# Mutating a Binder Against Cas2: Notes by Interface Region

The target is Cas2, a CRISPR-associated endoribonuclease from bacteria.

Target sequence: MWMLVMFDLPVDTDENRKAANDFRHDLLDFGFERCQYSVYLRFCEGREQADTWTRRVQAVLPPGGKVYCLYFTDKQYEGIVRFERRQRRKKVKNPDQYQLF

Starting binder sequence: MSEEEEIDEIVKQIMEFLKDAIVVQISPDSIIVETSNDEYVKDIDDDLIELLVKFFFSILGLDPDDDSEFFEKLKKRLREKLKENQ

The structures and binding changes reported here are a computational model's predictions, not observations.

## Helix 1 and the strand that follows it

The first mutant put tyrosine in place of Phe17 and alanine in place of Val23. Status of the pair: predicted affinity fell far below that of the starting design, which remained the working design. Phe17, on the binder's first helix, had packed against the target's Leu70, Phe72 and Ile80, and its backbone had hydrogen-bonded to Gln76. Tyr17 kept only Leu70 and Phe72. Val23, on the first strand, had packed on Leu70, and alanine left just a faint contact there. A likely reason is that a hydroxyl and a smaller side chain both suit this greasy patch poorly, though the two mutations were not separated.

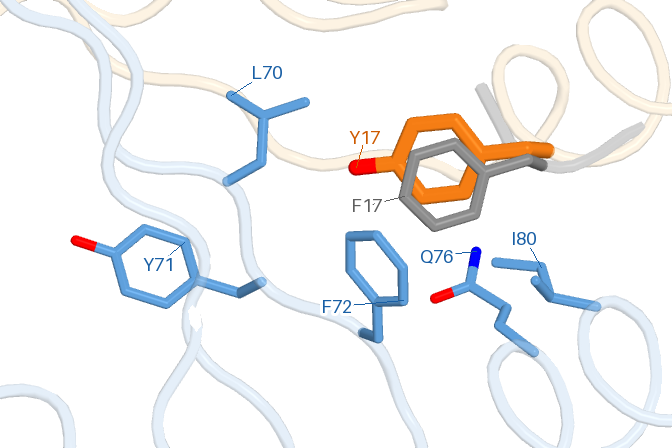
Close-up of tyrosine in place of Phe17 near the target's Leu70, Tyr71, Phe72, Gln76 and Ile80, with the old side chain in gray, the new one in orange and the target's residues in blue. Only one of the repeated predictions is pictured each time, with dashes for its possible hydrogen bonds; a bond that most other predictions lack is treated as absent in the text.

The next mutant carried valine in place of Glu9 and alanine in place of Asp29. Basically, the pair pushed predicted binding nowhere, and the working design stayed as it was. Glu9, on helix 1, had hydrogen-bonded to the target's Gln87 and formed a salt bridge with Lys90. Val9 gave up both and only grazed Phe83 and Gln87. Asp29, in a loop, had touched Gln58 lightly, and so did Ala29. The contacts alone would have suggested a loss at position 9, and they do not explain why none was predicted.

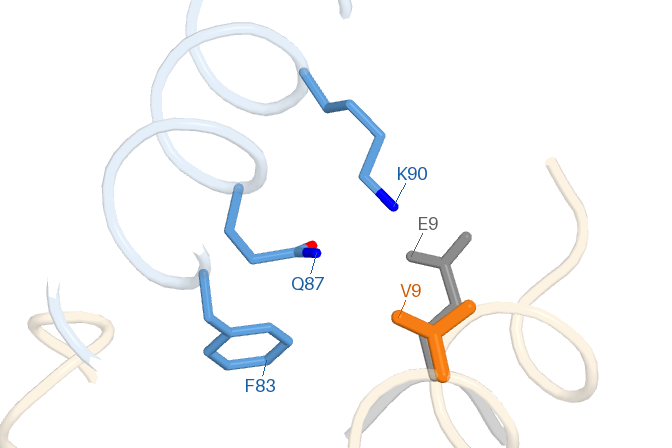
Close-up of valine in place of Glu9 near the target's Phe83, Gln87 and Lys90.

Lysine in place of Glu9 was then combined with leucine in place of Ile59. Once both were made, the modelled interaction with the target was weakened, and the mutant was set aside. Lys9 faced the target's Lys90, so a salt bridge had become a meeting of two positive charges. On helix 2, Ile59 had packed on Ile80 and Glu84, whereas Leu59 kept only Ile80. Charge repulsion at position 9 is the plainest explanation, but the leucine may have contributed.

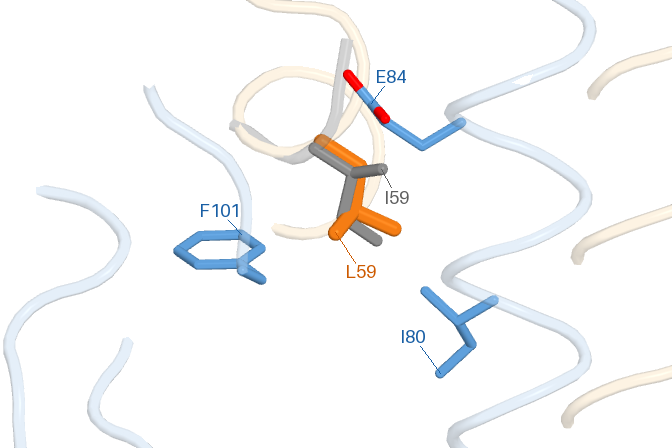
Close-up of leucine in place of Ile59 near the target's Ile80, Glu84 and Phe101.

## Strand 1 against helix 2

This mutant had isoleucine in place of Val24, lysine in place of Phe55 and tyrosine in place of Phe56. Together they may render the binder much less potent than the working design, by prediction, and none was kept. Val24 had paired backbone to backbone with the target's Cys69 and packed on Tyr71. On helix 2, Phe55 had packed on Leu4, Val39 and Ile80, and Phe56 on Phe83. For the mutant, the model could not settle on a reliable arrangement of the complex, so its new contacts cannot be read. Placing a charged lysine where Phe55 met greasy residues is a probable cause, but not an isolated one.

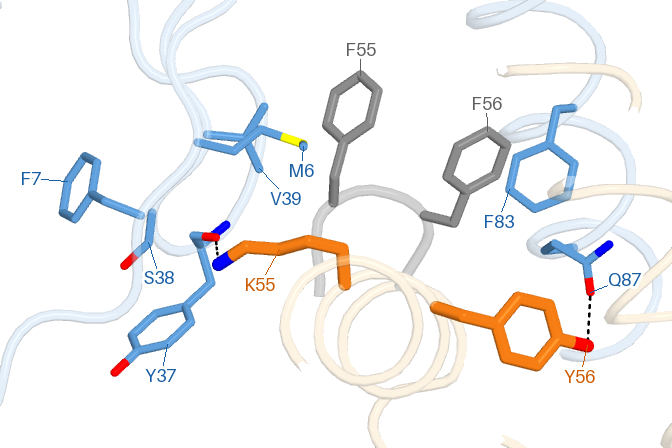
Close-up of lysine in place of Phe55 and tyrosine in place of Phe56 near the target's Met6, Phe7, Tyr37, Ser38, Val39, Phe83 and Gln87.

Mutant with asparagine in place of both Asp20 and Leu51: predicted target binding was enhanced, and both mutations entered the working design. Leu51, on helix 2, had packed on the target's Met6, Phe7 and Tyr68. Asn51 packed on Met6 and Val39, and its side chain hydrogen-bonded to Ser38 and to the backbone of Phe7. Position 20, at the end of helix 1, touched Gln76 only lightly before and after. The gain plausibly came from a polar side chain meeting polar groups, although Asn20 was never tested alone.

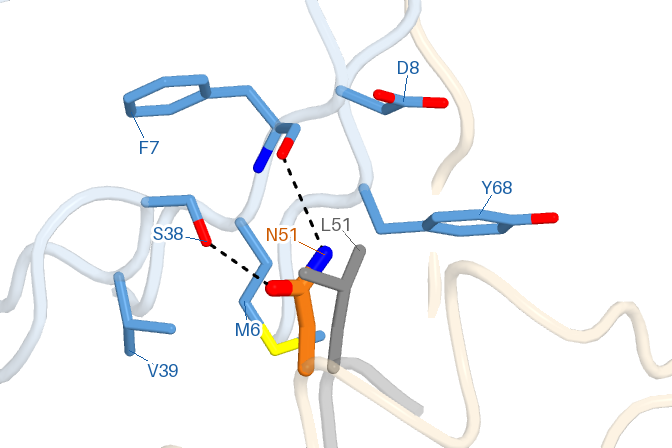
Close-up of asparagine in place of Leu51 near the target's Met6, Phe7, Asp8, Ser38, Val39 and Tyr68.

Three mutations came next: tyrosine in place of Gln13, glutamine in place of Val24 and tyrosine in place of Ile26. In the binder, this set was predicted to weaken binding to the target greatly, and the working design did not change. Tyr13, on helix 1, still packed on the target's Phe83 and added Gly79. Gln24 kept its backbone pairing with Cys69 and gained a hydrogen bond to Tyr71. Tyr26 kept its pairing with Val67 and hydrogen-bonded to Gln58, but the neighboring Ser27 and Ser30 lost their backbone hydrogen bonds to Gln58. Tyrosine's bulk at position 26 may have disturbed that edge.

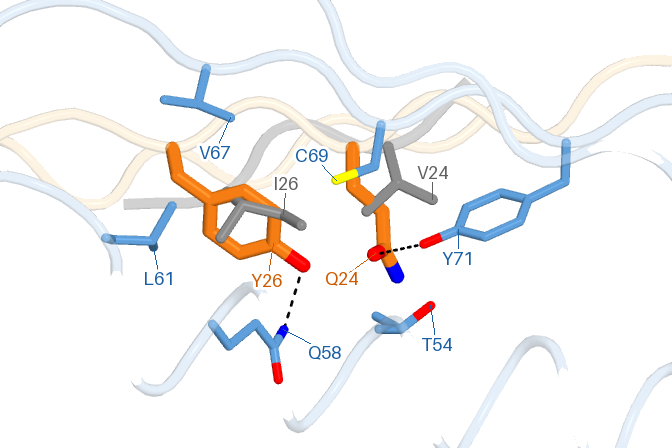
Close-up of tyrosine in place of Ile26 and glutamine in place of Val24 near the target's Thr54, Gln58, Leu61, Val67, Cys69 and Tyr71.

The following mutant had alanine in place of Leu18, methionine in place of Ile22 and leucine in place of Phe56. Status of the trio: predicted affinity was far lower than that of the working design, which was retained. Leu18, on helix 1, had brushed the target's Leu70, and Ala18 did not reach it. Met22 kept the strand's backbone pairing with Tyr71 and added packing on Arg47. Leu56 gained packing on Phe83, while Asn51 lost its hydrogen bond to the backbone of Phe7. These modest changes do not account for so large a drop.

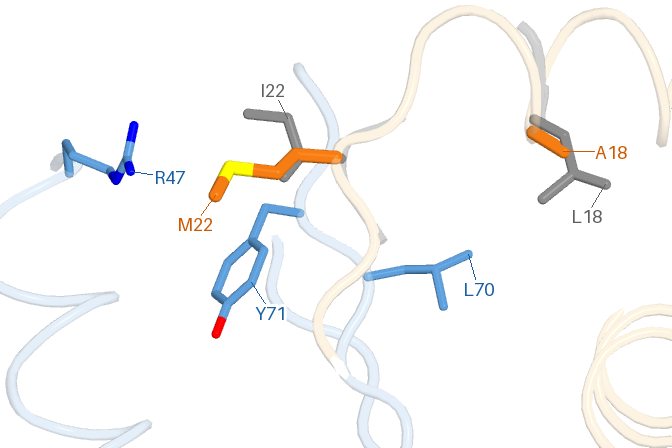
Close-up of methionine in place of Ile22 and alanine in place of Leu18 near the target's Arg47, Leu70 and Tyr71.

Alanine in place of Val24 was paired with leucine in place of Lys54. Basically, the pair pushed predicted binding upward, and both mutations were carried forward. Ala24 kept the backbone pairing with the target's Cys69 but lost the packing on Tyr71. On helix 2, Lys54 had packed on Gln36. Leu54 packed there too and added Tyr37 and Val39. Leucine's greasy side chain probably suits that surface better than a charged one, though the trial does not separate it from Ala24.

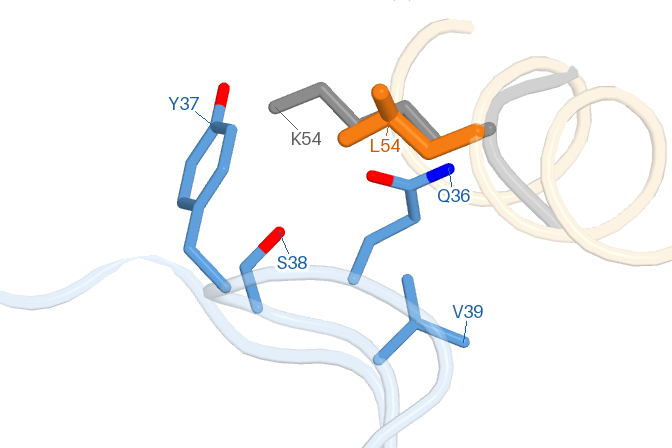
Close-up of leucine in place of Lys54 near the target's Gln36, Tyr37, Ser38 and Val39.

## The Lys66 and Tyr68 edge

Arginine in place of Gln25 was tried with phenylalanine in place of Leu48. Once both were made, the predicted interaction was preserved at the level of the working design, and neither was adopted. On strand 1, Gln25 had packed on the target's Tyr68, and Arg25 packed on Lys66 as well. On helix 2, Phe48 added Met6 and Leu70 to Leu48's contact with Tyr68. Against this, the binder's Asp45 lost its hydrogen bond to Tyr68 and Glu50 its hydrogen bond to Tyr37. Gains and losses may simply have offset each other.

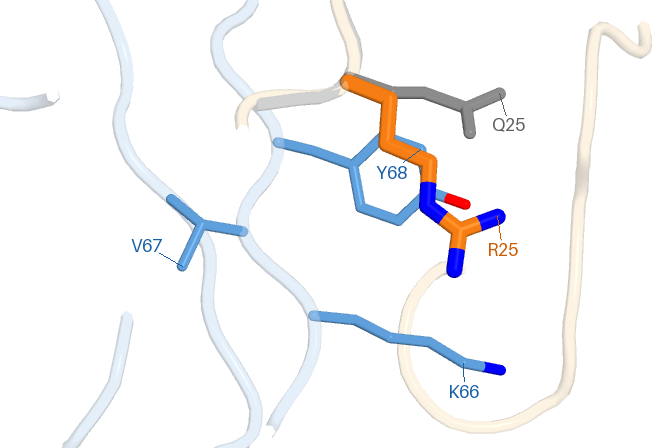
Close-up of arginine in place of Gln25 near the target's Lys66, Val67 and Tyr68.

Position 25 was revisited with leucine in place of Gln25, alongside leucine in place of Asp29. The two may render the binder less potent than the working design, according to the model, and they were dropped. Leu25 packed on the target's Lys66 and Tyr68, while Leu29 touched Gln58 as lightly as Asp29 had. Elsewhere, Asn51 lost its hydrogen bond to Ser38, and Glu50 lost the one to Tyr37. A greasy side chain beside charged Lys66 may be a poor match, but Leu29 could share the blame.

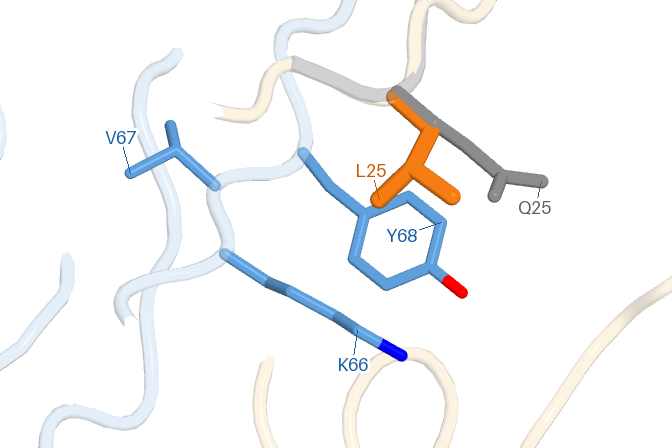
Close-up of leucine in place of Gln25 near the target's Lys66, Val67 and Tyr68.

Mutant with glutamine in place of Glu9, leucine in place of Ile26 and arginine in place of Leu52: predicted target binding was greatly diminished, and the working design stood. Gln9 lost Glu9's links to the target's Gln87 and Lys90. Leu26 kept the pairing with Val67 and packed on more residues than Ile26 had, including Thr54 and Val57. Leu52, on helix 2, had packed on Met6, but Arg52 made no lasting contact. The whole binder also shifted on the target. Putting a charge in place of greasy Leu52 is a reasonable suspect, not a proven one.

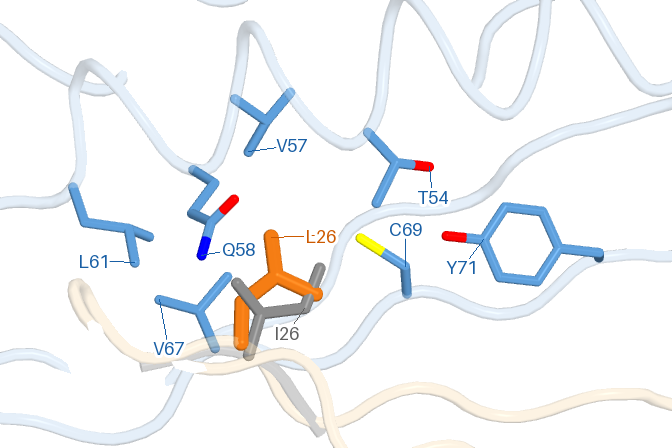
Close-up of leucine in place of Ile26 near the target's Thr54, Val57, Gln58, Leu61, Val67, Cys69 and Tyr71.

The next mutant combined glutamate in place of Gln13, arginine in place of Gln25 and threonine in place of Asp47. In the binder, this set was predicted to strengthen binding to the target, and all three mutations joined the working design. Glu13 packed on the target's Phe83, as Gln13 had. Arg25 packed on Lys66 and Tyr68, despite the like charge of Lys66. At the start of helix 2, Asp47 had sat close to the target's Asp8, and Thr47 packed on Asp8, Lys66 and Tyr68. Relief of the repulsion between two acids is a likely contributor, though the three mutations arrived together.

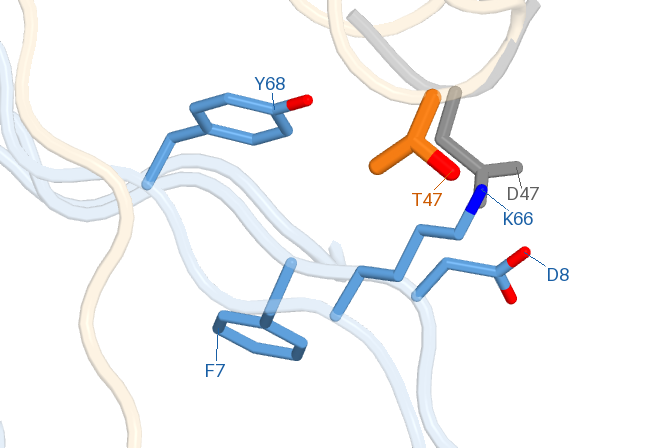
Close-up of threonine in place of Asp47 near the target's Phe7, Asp8, Lys66 and Tyr68.

## Helix 2 and the Gln58 corner

Leucine in place of Asp29 was tested with tyrosine in place of Asn51. Status of the pair: predicted affinity was far below that of the working design, and both were rejected. Tyr51 kept a hydrogen bond to the backbone of the target's Phe7 and packed on Met6, Phe7, Asp8, Ser38 and Val39, but the hydrogen bond to Ser38 was gone. Leu29 again touched Gln58 only lightly. Tyrosine may be too bulky here, since wider packing brought no predicted benefit.

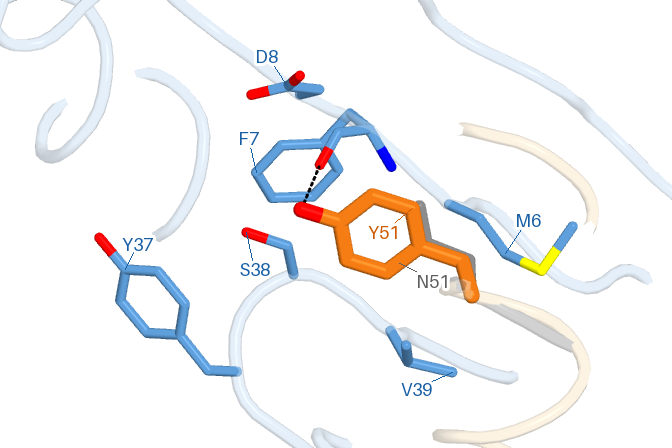
Close-up of tyrosine in place of Asn51 near the target's Met6, Phe7, Asp8, Tyr37, Ser38 and Val39.

This mutant had alanine in place of Ile10, methionine in place of Phe17 and arginine in place of Ser27. Basically, the set pushed predicted binding sharply downward, and nothing was carried forward. Ile10, on helix 1, had packed on the target's Phe83, which Ala10 hardly reached. Phe17 had packed on Leu4, Leu70, Phe72 and Ile80, while Met17 kept only Leu70 and Ile80. Arg27 preserved the backbone hydrogen bond to Gln58. The lost greasy contact on helix 1 offers a plausible reason, shared between positions 10 and 17.

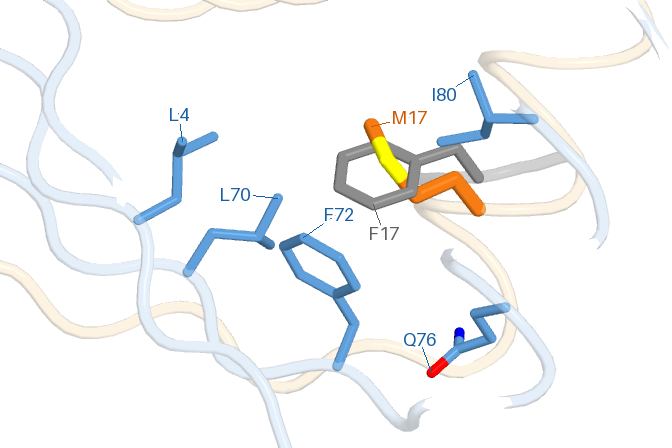
Close-up of methionine in place of Phe17 near the target's Leu4, Leu70, Phe72, Gln76 and Ile80.

Valine in place of Ile26, threonine in place of Ser27 and serine in place of Thr47 came next. Once all three were made, the modelled interaction was preserved as in the working design, which was left alone. Val26 lost packing on the target's Leu61 but kept Gln58, Cys69 and the backbone pairing with Val67. Thr27 kept its backbone hydrogen bond to Gln58. Ser47 hydrogen-bonded to Asp8 but no longer packed on Lys66 or Tyr68. These are small changes of size, and serine, like threonine, brings no charge near Asp8.

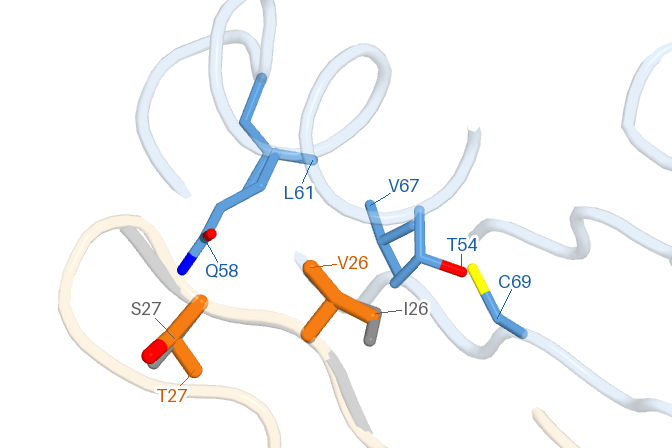
Close-up of valine in place of Ile26 and threonine in place of Ser27 near the target's Thr54, Gln58, Leu61, Val67 and Cys69.

Another mutant carried arginine in place of Glu6, lysine in place of Glu50 and alanine in place of Asn85. The three may render the binder about as potent as the working design, by prediction, and they were not adopted. Glu50, on helix 2, had hydrogen-bonded to the target's Tyr37, whereas Lys50 formed a salt bridge with Asp8. Position 6 made only light contact either way, and position 85 none. One polar link probably stood in for another.

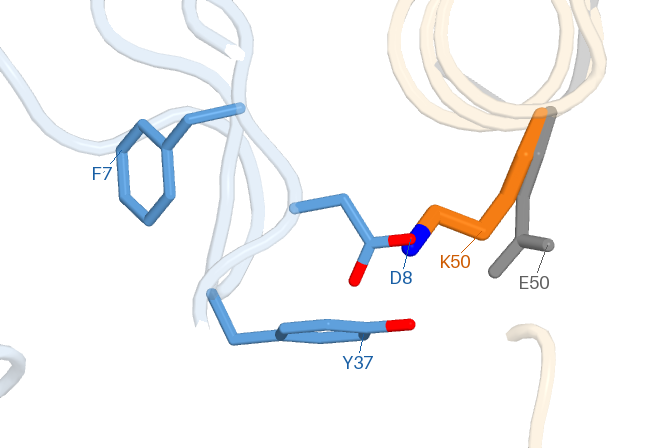
Close-up of lysine in place of Glu50 near the target's Phe7, Asp8 and Tyr37.

Mutant with tyrosine in place of Asp45 and asparagine in place of Ser58: predicted target binding was diminished, and the working design was kept. Asp45, in the loop before helix 2, had formed a salt bridge with the target's Lys66 and had hydrogen-bonded to and packed on Tyr68. Tyr45 made no lasting contact. Ser58 had hydrogen-bonded to the backbone of Cys35 and packed on Cys35 and Gln36, but Asn58 kept only the packing on Cys35. Losing the negative charge opposite Lys66 probably mattered, though position 58 also lost contact.

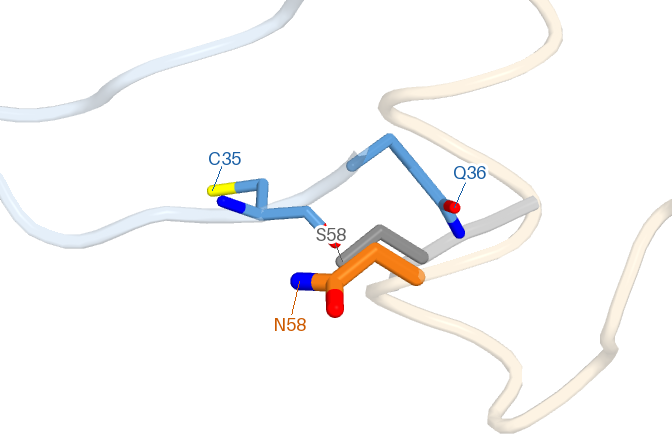
Close-up of asparagine in place of Ser58 near the target's Cys35 and Gln36.

Valine in place of Ile26 returned, this time with valine in place of Ile59. In the binder, the pair was predicted to leave binding to the target as it was, and the working design did not change. Val26 again gave up the target's Leu61 and kept its other contacts. Val59 still packed on Ile80 and Glu84. Valine is only slightly smaller than isoleucine and just as greasy, which may be why both positions tolerated it.

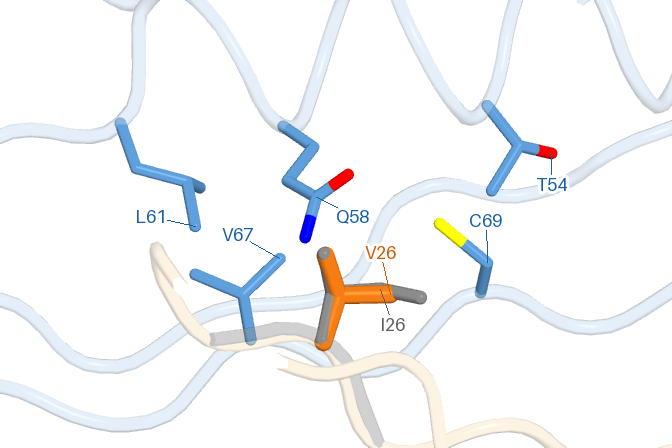
Close-up of valine in place of Ile26 near the target's Thr54, Gln58, Leu61, Val67 and Cys69.

The best design overall was therefore the one with Asn20, Asn51, Ala24, Leu54, Glu13, Arg25 and Thr47. It was predicted to bind far better than the starting design.

Final binder sequence: MSEEEEIDEIVKEIMEFLKNAIVARISPDSIIVETSNDEYVKDIDDTLIENLVLFFFSILGLDPDDDSEFFEKLKKRLREKLKENQ

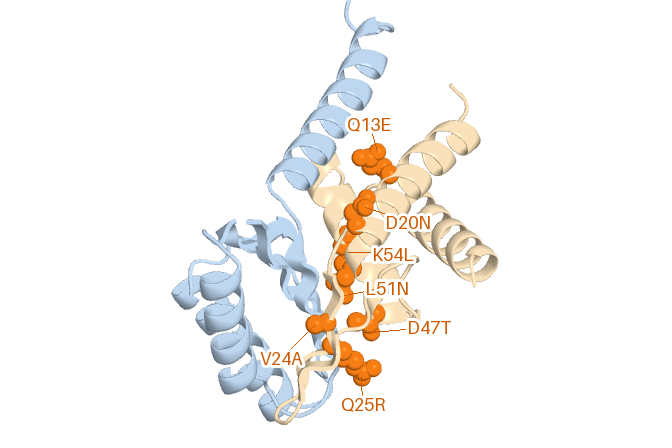
The whole final complex, with the target in pale blue, the binder in pale orange and the side chains that differ from the start as orange spheres.

## What Cas2 wants from this binder

The predictions favor a greasy core. Phe17 should stay a large, purely hydrophobic aromatic, since mutants with tyrosine or methionine there both fell sharply, each alongside other mutations. Phe55 meets the target's Leu4, Met6, Val39 and Ile80, and lysine there is best avoided. Leu54 suits the neighboring surface around Tyr37 and Val39.

On strand 1, backbone pairing with the target's Val67, Cys69 and Tyr71 runs through positions 26, 24 and 22. Small alanine was accepted at 24. Position 26 took valine without predicted loss, while mutants with leucine or tyrosine there did badly, in company with other changes.

Around the core, the predictions favor matched polarity. Asn51 answers Ser38 and the backbone of Phe7, and bulky tyrosine is a poor bet there. Asp45 belongs opposite Lys66. Near the target's Asp8, an uncharged threonine or serine at position 47 looks safer than an acid. Position 25 fared better with arginine than with leucine, despite nearby Lys66. At position 9, lysine facing Lys90 is unpromising, yet valine cost nothing in the model, so Glu9's salt bridge seems helpful at most.